User: Here are the sequences of a 93-residue minibinder and its target, an ester cyclase from Pseudonocardiaceae. How does the starting design sit?

Target: MSSQTDFFSRFGDVWRTGKVDVLDELLPADVAYHMPPFEDMDRAGLKQVVTAFRQAFPDFALTVHEESHDGDTTAARWSCTATFTGASPLLPLAPTGLATAASGGHFIHWHDGVPIEVWHFGDWLGWLQRCGVMPPLG

Starting design: SHELLRKLEAGRFREKMALLDEAIRRYEEKGRSDPDALLQALVAFAIMIMIIEGVDINDPEVQEDFREFFRRKGVSEEMSDRVIEELLRRRNN

Predicted complex (target, then binder):
């Protein structure tokens, strides 16, 4: 059994369902979770972000296109869709009802089988533009 | 405590600040003939900052911090009023 090969499937399901208590099984409490340009967060902070994200985008859907596992590194490339339909502390605007999509990736660094550091990248500007949060620039 | 203003002045948003400064420069170069383009740039900047910092335009201190920041950038009080009004409209719909 390989917990590294199952991690992203279970982690993705947290975002798909909002069942943030599953993170207690997946991440240490003091995980270093990086999602620039936002401040780094630990497990508790991530639970709050996922909860607020699901409030804004309750129909969020995620597809994993590639995964790679090599020693102490797990990497994944994904794409996602949603519609901005719910009020949320994550976004400073009323819901627009508009659909959006983006692509991104994760790098997970393991130490003794524990995912101690996660890098989360995504096309946040495009996501926000397509769902009407960010106006077109120029 | 004016926390947002301090963060805006502390250089945390250097790349985003450069984009804003360019938008202001373009407005001045065009003889201030396109205030709607400036409004759009200022609104986009403010929305981006509010998302990154997790702040709400309904908070009077957030409004005050944006007004003072825009004043320091040479943006007119009238334009700042328009920005705040537009942000409130989008927030409260």
């Amino acid at each position: 059994m390989s917990s590294q090969t199952d991690f992203f499937s279970r982690f993705g399901d947290v975002w798909r369902t909002g069942k943030v208590d599953v993170l207690d099984e997946l991440l240490p409490a003091d995980v270093a979770y990086h999602m620039p340009p936002f401040e780094d967060m630990d497990r508790a902070g991530l639970k709050q972000v996922v909860t607020a994200f699901r409030q804004a985008f309750p129909d969020f859907a995620l597809t994993v296109h590639e995964e790679s596992h090599d020693g102490d590194t797990t990497a994944a490339r994904w794409s996602c869709t949603a519609t901005f339909t719910g009020a949320s502390p994550l976004l400073p605007l009323a819901p627009t009802g508009l659909a959006t999509a983006a692509s991104g990736g994760h790098f997970i660094h393991w130490h003794d089988g524990v995912p101690i550091e996660v890098w989360h990248f995504g096309d946040w500007l495009g996501w926000l533009q397509r769902c009407g949060v960010m106006p077109p620039l120029g | 405590s004016h926390e947002l203003l301090r963060k805006l002045e502390a250089g945390r948003f250097r790349e985003k600040m450069a984009l804003l400064d360019e938008a202001i420069r373009r407005y001045e170069e065009k003889g201030r003939s396109d205030p709607d383009a400036l409004l759009q740039a200022l609104v986009a900047f403010a929305i981006m900052i509010m998302i990154i910092e997790g702040v709400d335009i309904n908070d009077p201190e957030v409004q005050e911090d944006f007004r003072e920041f825009f004043r320091r950038k040479g943006v007119s009080e009238e334009m700042s009023d328009r920005v705040i009004e537009e942000l409130l409209r989008r927030r409260n719909n």

Advisor: It lies on a largely hydrophobic patch made mostly of loops. From the binder's helix 3, A44, I47 and M48 cover the target's M134–P135 stretch, while M50, I51 and I52 reach target P37, F38, P92 and L128. In helix 5, R90 and R91 form backbone hydrogen bonds with target A94. All structures and outcomes here are model predictions, untested by experiment.

User: Does the R90->Y variant hold on to the target more tightly?

Advisor: Seemingly not; its predicted grip stays similar. Arginine's backbone bond to target A94 goes, while tyrosine packs against target P92 and L93 and hydrogen-bonds to the V133 backbone. Gains and losses elsewhere may also cancel. The starting design remains the working design.

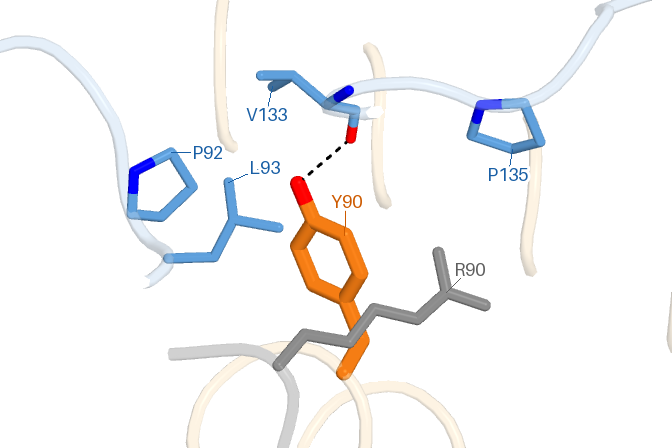
R90->Y beside target P92, L93, V133 and P135, with the old side chain gray, the new one orange and target residues blue. Only one of the repeated predictions is pictured each time, with dashes for its possible hydrogen bonds; the text counts only contacts that most of the models share.

User: Does V55->L cost us anything in binding?

Advisor: No, it is predicted to gain binding. Valine, in the loop after helix 3, has no lasting target contact. Leucine only grazes target P92, but binder I52 now reaches target W124, so the benefit may be indirect. L55 joins the working design.

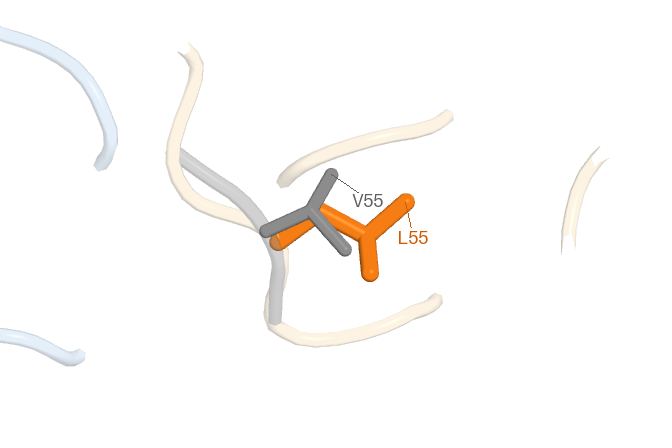
V55->L, with no target residue near enough to draw.

User: Determine whether binding rises after R12->H, A44->M and R91->F.

Advisor: No, predicted binding falls sharply. Before, the binder's loop residue R12 hydrogen-bonds to the target's P37 backbone, A44 rests on target P135, and R91 on target P92. The variant has no reliable pose, so the blame cannot be apportioned. We drop it.

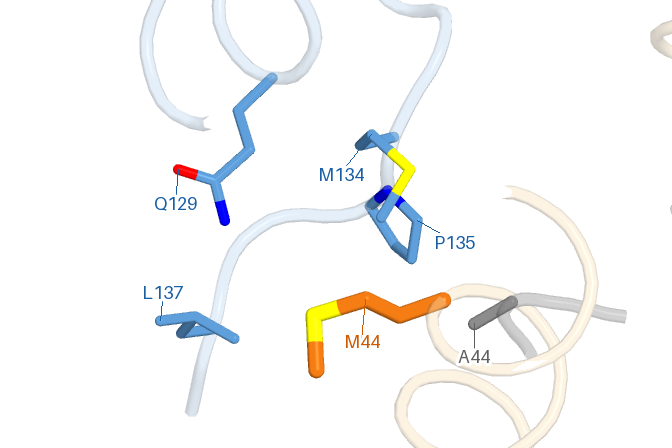
A44->M near target Q129, M134, P135 and L137.

User: Does R91->W alone tighten the hold?

Advisor: Seemingly not; the modelled grip loosens greatly. Arginine lies against target P92, whereas the tryptophan variant cannot be placed with confidence. A broad, rigid ring may fit this loop less well than a flexible, charged chain. R91 stays.

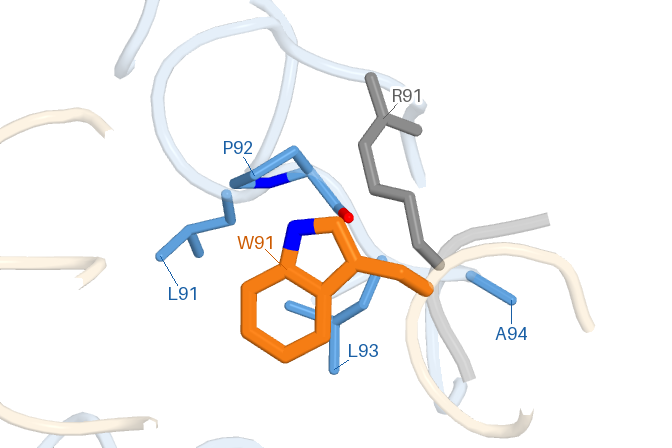
R91->W beside target L91, P92, L93 and A94.

User: Does A44->M by itself cost us binding?

Advisor: Yes, binding is predicted to be lost. Alanine touches target P135, and methionine adds M134. However, binder I52 leaves target W124, and binder R12 trades its P37 bond for a salt bridge with target E39. The extra bulk may shift how helix 3 sits, so we keep alanine.

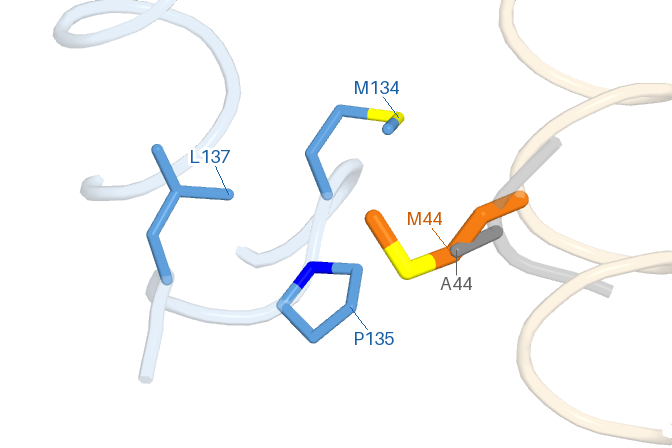
A44->M beside target M134, P135 and L137.

User: Determine whether binding rises after I51->L, R90->M and R91->N.

Advisor: No, computed binding falls steeply. In the working design, I51 nestles among target F38, P92 and L128, while R90 and R91 hold the target's P92–A94 stretch. No trustworthy pose emerges with both regions altered, and no single substitution can be blamed. None is kept.

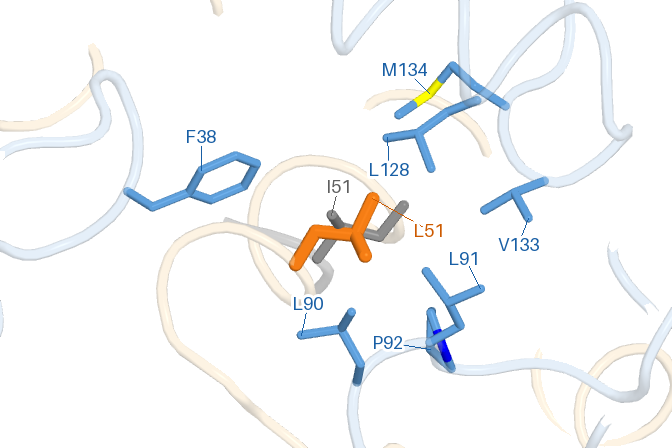
I51->L among target F38, L90, L91, P92, L128, V133 and M134.

User: Do L19->V, M50->L and R91->K give a tighter hold?

Advisor: Seemingly not; the predicted grip loosens. Binder position 19, in helix 2, stays off the target, and position 50 keeps target P92. Lysine keeps P92 too, adding target L93 and hydrogen bonds to the S88 and L91 backbones. Binder I52, though, loses target P37 and W124, which may outweigh those gains. We discard the set.

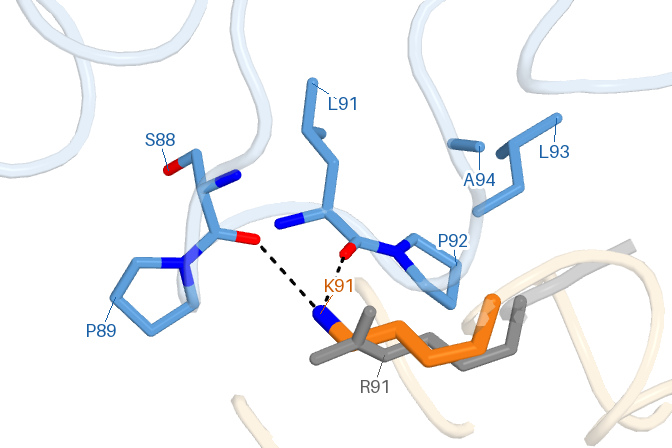
R91->K beside target S88, P89, L91, P92, L93 and A94.

User: Do F13->H and V43->M cost us anything?

Advisor: No, the model shows a gain in binding. Binder position 13, in a loop, has no persistent target contact either way. In helix 3, M43 brushes target P135, which valine does not. Binder I51 gains target L91, although I52 loses W124 and R12 loses its P37 bond. Neither substitution can be credited alone, and both enter the working design.

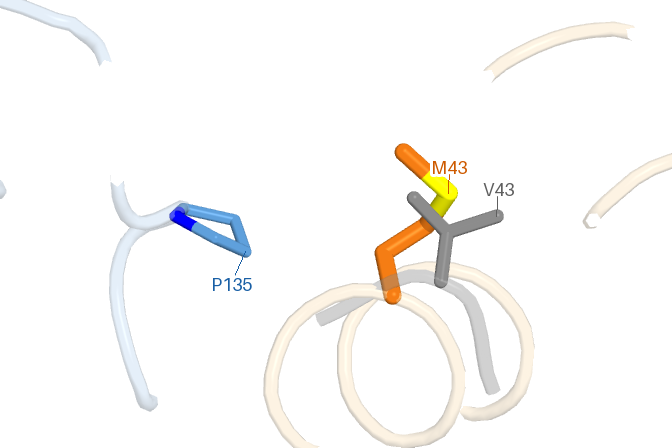
V43->M near target P135.

User: Determine whether binding rises after R90->W and N93->D.

Advisor: No, it is predicted to fall a long way. R90 lies on target L93 and shares a backbone bond with A94, which the binder's terminal N93 just skims. The variant's pose is too uncertain to show whether ring bulk or negative charge is responsible. We take neither.

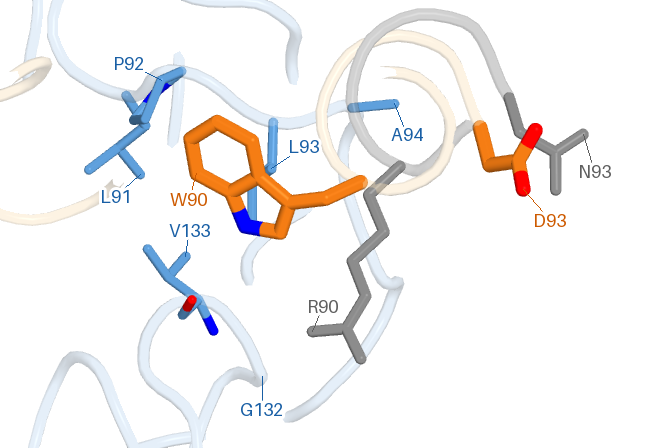
R90->W and N93->D laid onto the working design's pose, near target L91–A94, G132 and V133.

User: Does the variant with I47->M and R90->M hold on more tightly?

Advisor: Seemingly not; its computed grip is much looser. M47 keeps target V133 and M134 and adds P92, and M90 preserves arginine's contacts. But binder A44 loses target P135, binder I51 loses target L91, and binder E53 approaches the similarly charged target E39. That suggests a less favorable seating, and the pair is dropped.

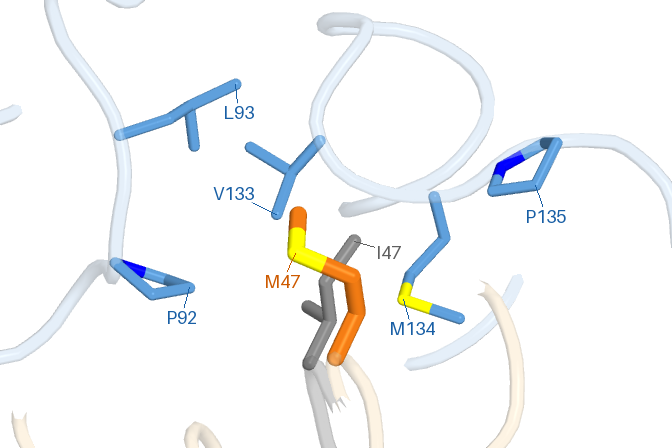
I47->M beside target P92, L93, V133, M134 and P135.

User: Does R90->I cost us binding?

Advisor: Yes, the predicted loss is large. Like arginine, isoleucine touches target L93 and keeps the backbone bond to A94. Binder I51 loses target L91, which hardly explains so much. Arginine and the tolerated tyrosine are both longer with polar tips, so reach or polarity may matter. R90 stays.

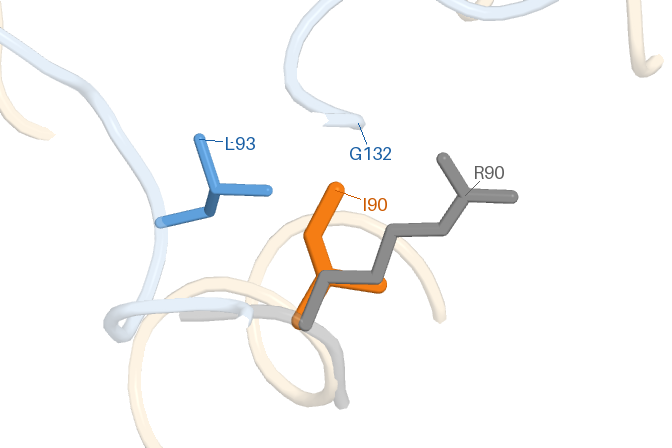
R90->I near target L93 and G132.

User: Determine whether binding rises after A44->P.

Advisor: No, modelled binding falls. Proline keeps alanine's contact with target P135 and adds L137, while binder I47 gains P135. The contacts do not explain the decline, but proline lacks a backbone NH and may strain helix 3. Alanine remains.

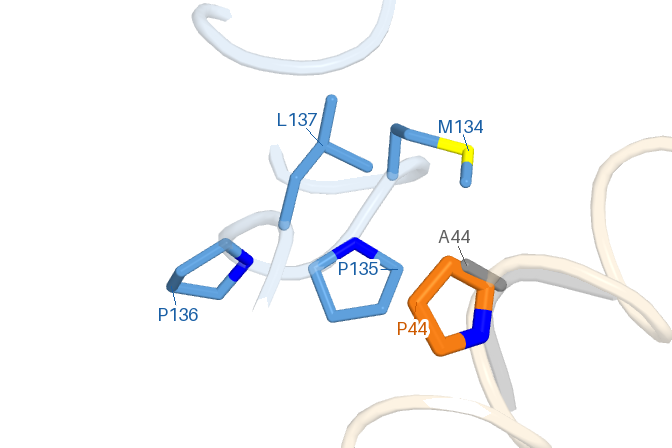
A44->P beside target M134, P135, P136 and L137.

User: Does I47->M alone hold the target more tightly?

Advisor: Seemingly not; the expected grip loosens. Methionine again adds target P92 to isoleucine's V133 and M134, and binder I51 again loses target L91. The longer chain may crowd its neighbor on the next helical turn. We keep I47.

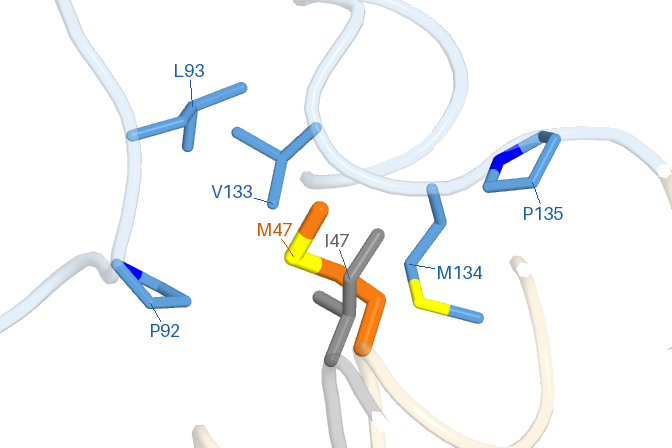
I47->M among target P92, L93, V133, M134 and P135.

User: Do R12->N and Q40->M cost us anything?

Advisor: No cost; predicted binding holds. Asparagine gives up the salt bridge that R12 now makes with target E39. At binder position 40, in helix 3, both residues only graze target P135 and P136. The bridge looks dispensable, at least in this pairing. Without a gain, the working design stands.

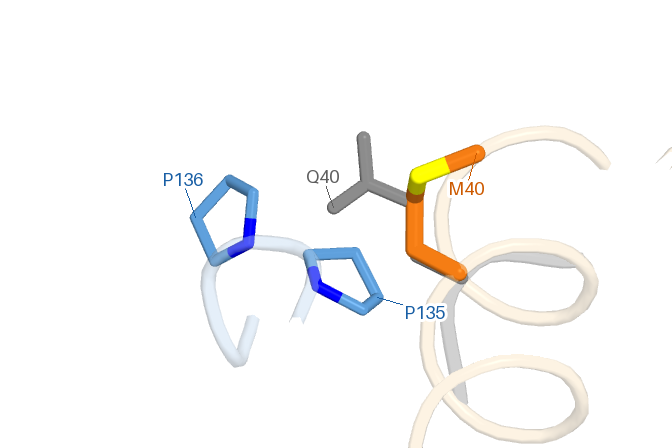
Q40->M near target P135 and P136.

User: Determine whether binding rises after A44->V, M48->I and N93->F.

Advisor: No, it falls heavily in the prediction. V44 adds target M134 to P135, I48 still meets M134, and F93 skims target A94 as asparagine does. These contacts offer no clear cause, though adding beta-branched residues a turn apart could unsettle helix 3. All are rejected.

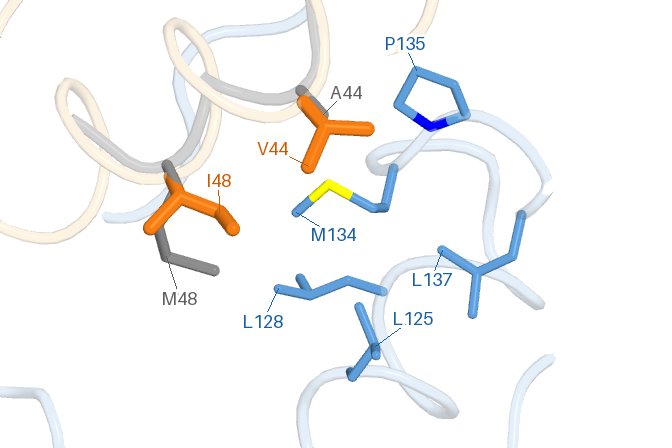
A44->V and M48->I near target L125, L128, M134, P135 and L137.

User: Does R91->L tighten the hold?

Advisor: Seemingly not; the predicted grip loosens a great deal. Arginine rests on target P92, whereas leucine meets target L93 instead. As with tryptophan, a hydrophobic replacement fares badly, suggesting that arginine's shape or charge matters. We retain it.

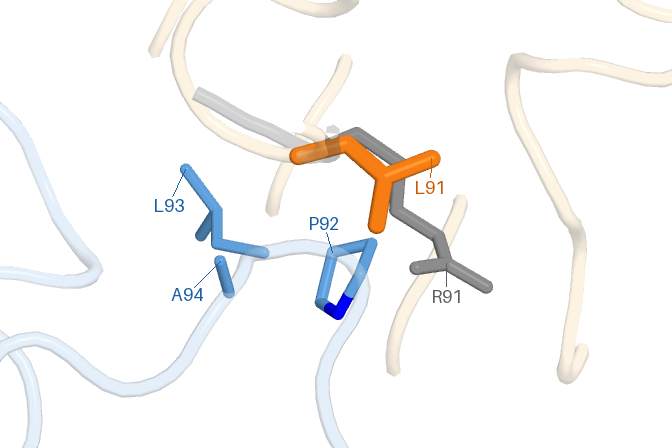
R91->L beside target P92, L93 and A94.

User: Do R91->V and N93->D cost us binding?

Advisor: Yes, much of the computed binding is lost. Valine also exchanges target P92 for L93, while aspartate stays in faint contact with target A94. This resembles the leucine result, although the added negative charge could contribute. Neither is carried forward.

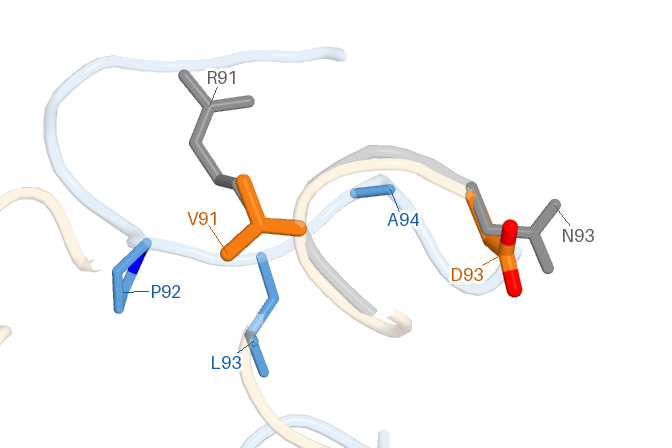
R91->V and N93->D near target P92, L93 and A94.

User: Determine whether binding rises after I51->M.

Advisor: No, predicted binding stays flat. Isoleucine touches target F38, L91, P92 and L128, and methionine retains only L128. The contacts do not explain this tolerance, though a flexible nonpolar chain may still fill the space adequately. I51 stays in the working design.

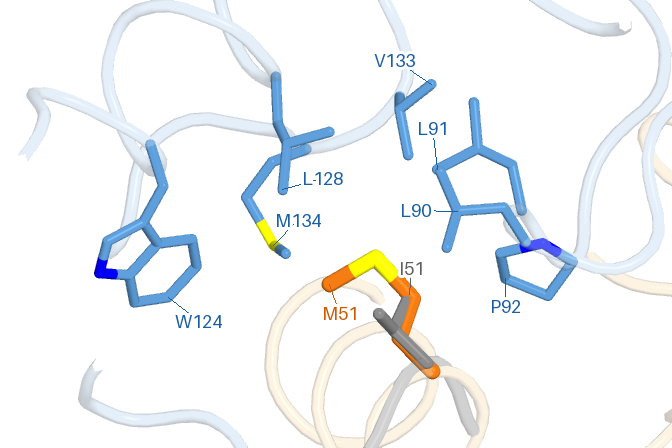
I51->M among target L90, L91, P92, W124, L128, V133 and M134.

User: Do K16->Q, R32->G and N93->Q make the binder hold on more tightly?

Advisor: Seemingly yes, predicted binding improves. Binder positions 16, in helix 2, and 32, in a loop, have no sustained target contact before or after. Q93 grazes target A94, just as asparagine does. The contacts leave the gain unexplained, and it cannot be assigned to one substitution. All three are carried forward.

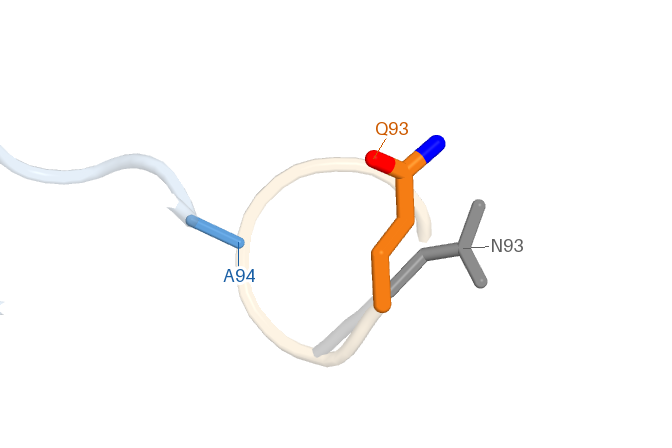
N93->Q near target A94.

User: Which design is best overall?

Advisor: The one from that step, carrying F13->H, K16->Q, R32->G, V43->M, V55->L and N93->Q. It is predicted to bind far better than the start, with a confidently modelled interface.

Final design: SHELLRKLEAGRHREQMALLDEAIRRYEEKGGSDPDALLQALMAFAIMIMIIEGLDINDPEVQEDFREFFRRKGVSEEMSDRVIEELLRRRNQ

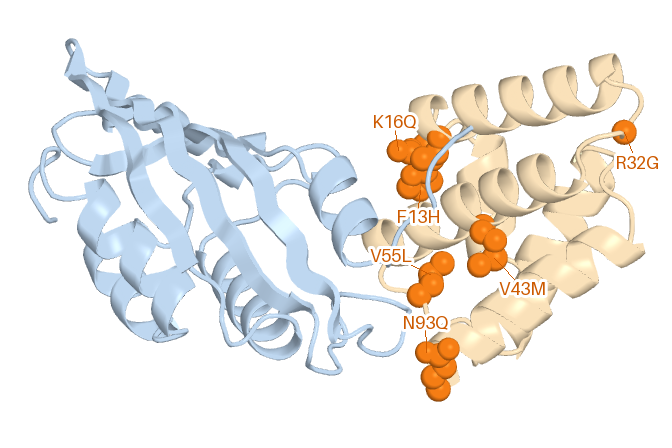
The final complex, with the target pale blue, the binder pale orange and side chains that differ from the start as orange spheres.

User: What does this target want from a binder?

Advisor: The predictions favor a nonpolar face on helix 3. That means a small A44 against target P135, branched I47 on V133 and M134, M48 on M134, M50 on P92 and I52 on F38. Binder position 51, facing target L128, accepts isoleucine or methionine.

In helix 5, they favor long, polar-tipped side chains: R91 against target P92, and R90 on target L93 with its backbone bonded to A94. Tyrosine is comparable at position 90 in the starting design.

They disfavor methionine or proline at binder position 44, methionine at 47, isoleucine at 90, and hydrophobic replacements at 91. Extra contacts alone do not ensure stronger predicted binding. The favored substitutions all lie at or beyond the rim of the interface, leaving its central side chains in place.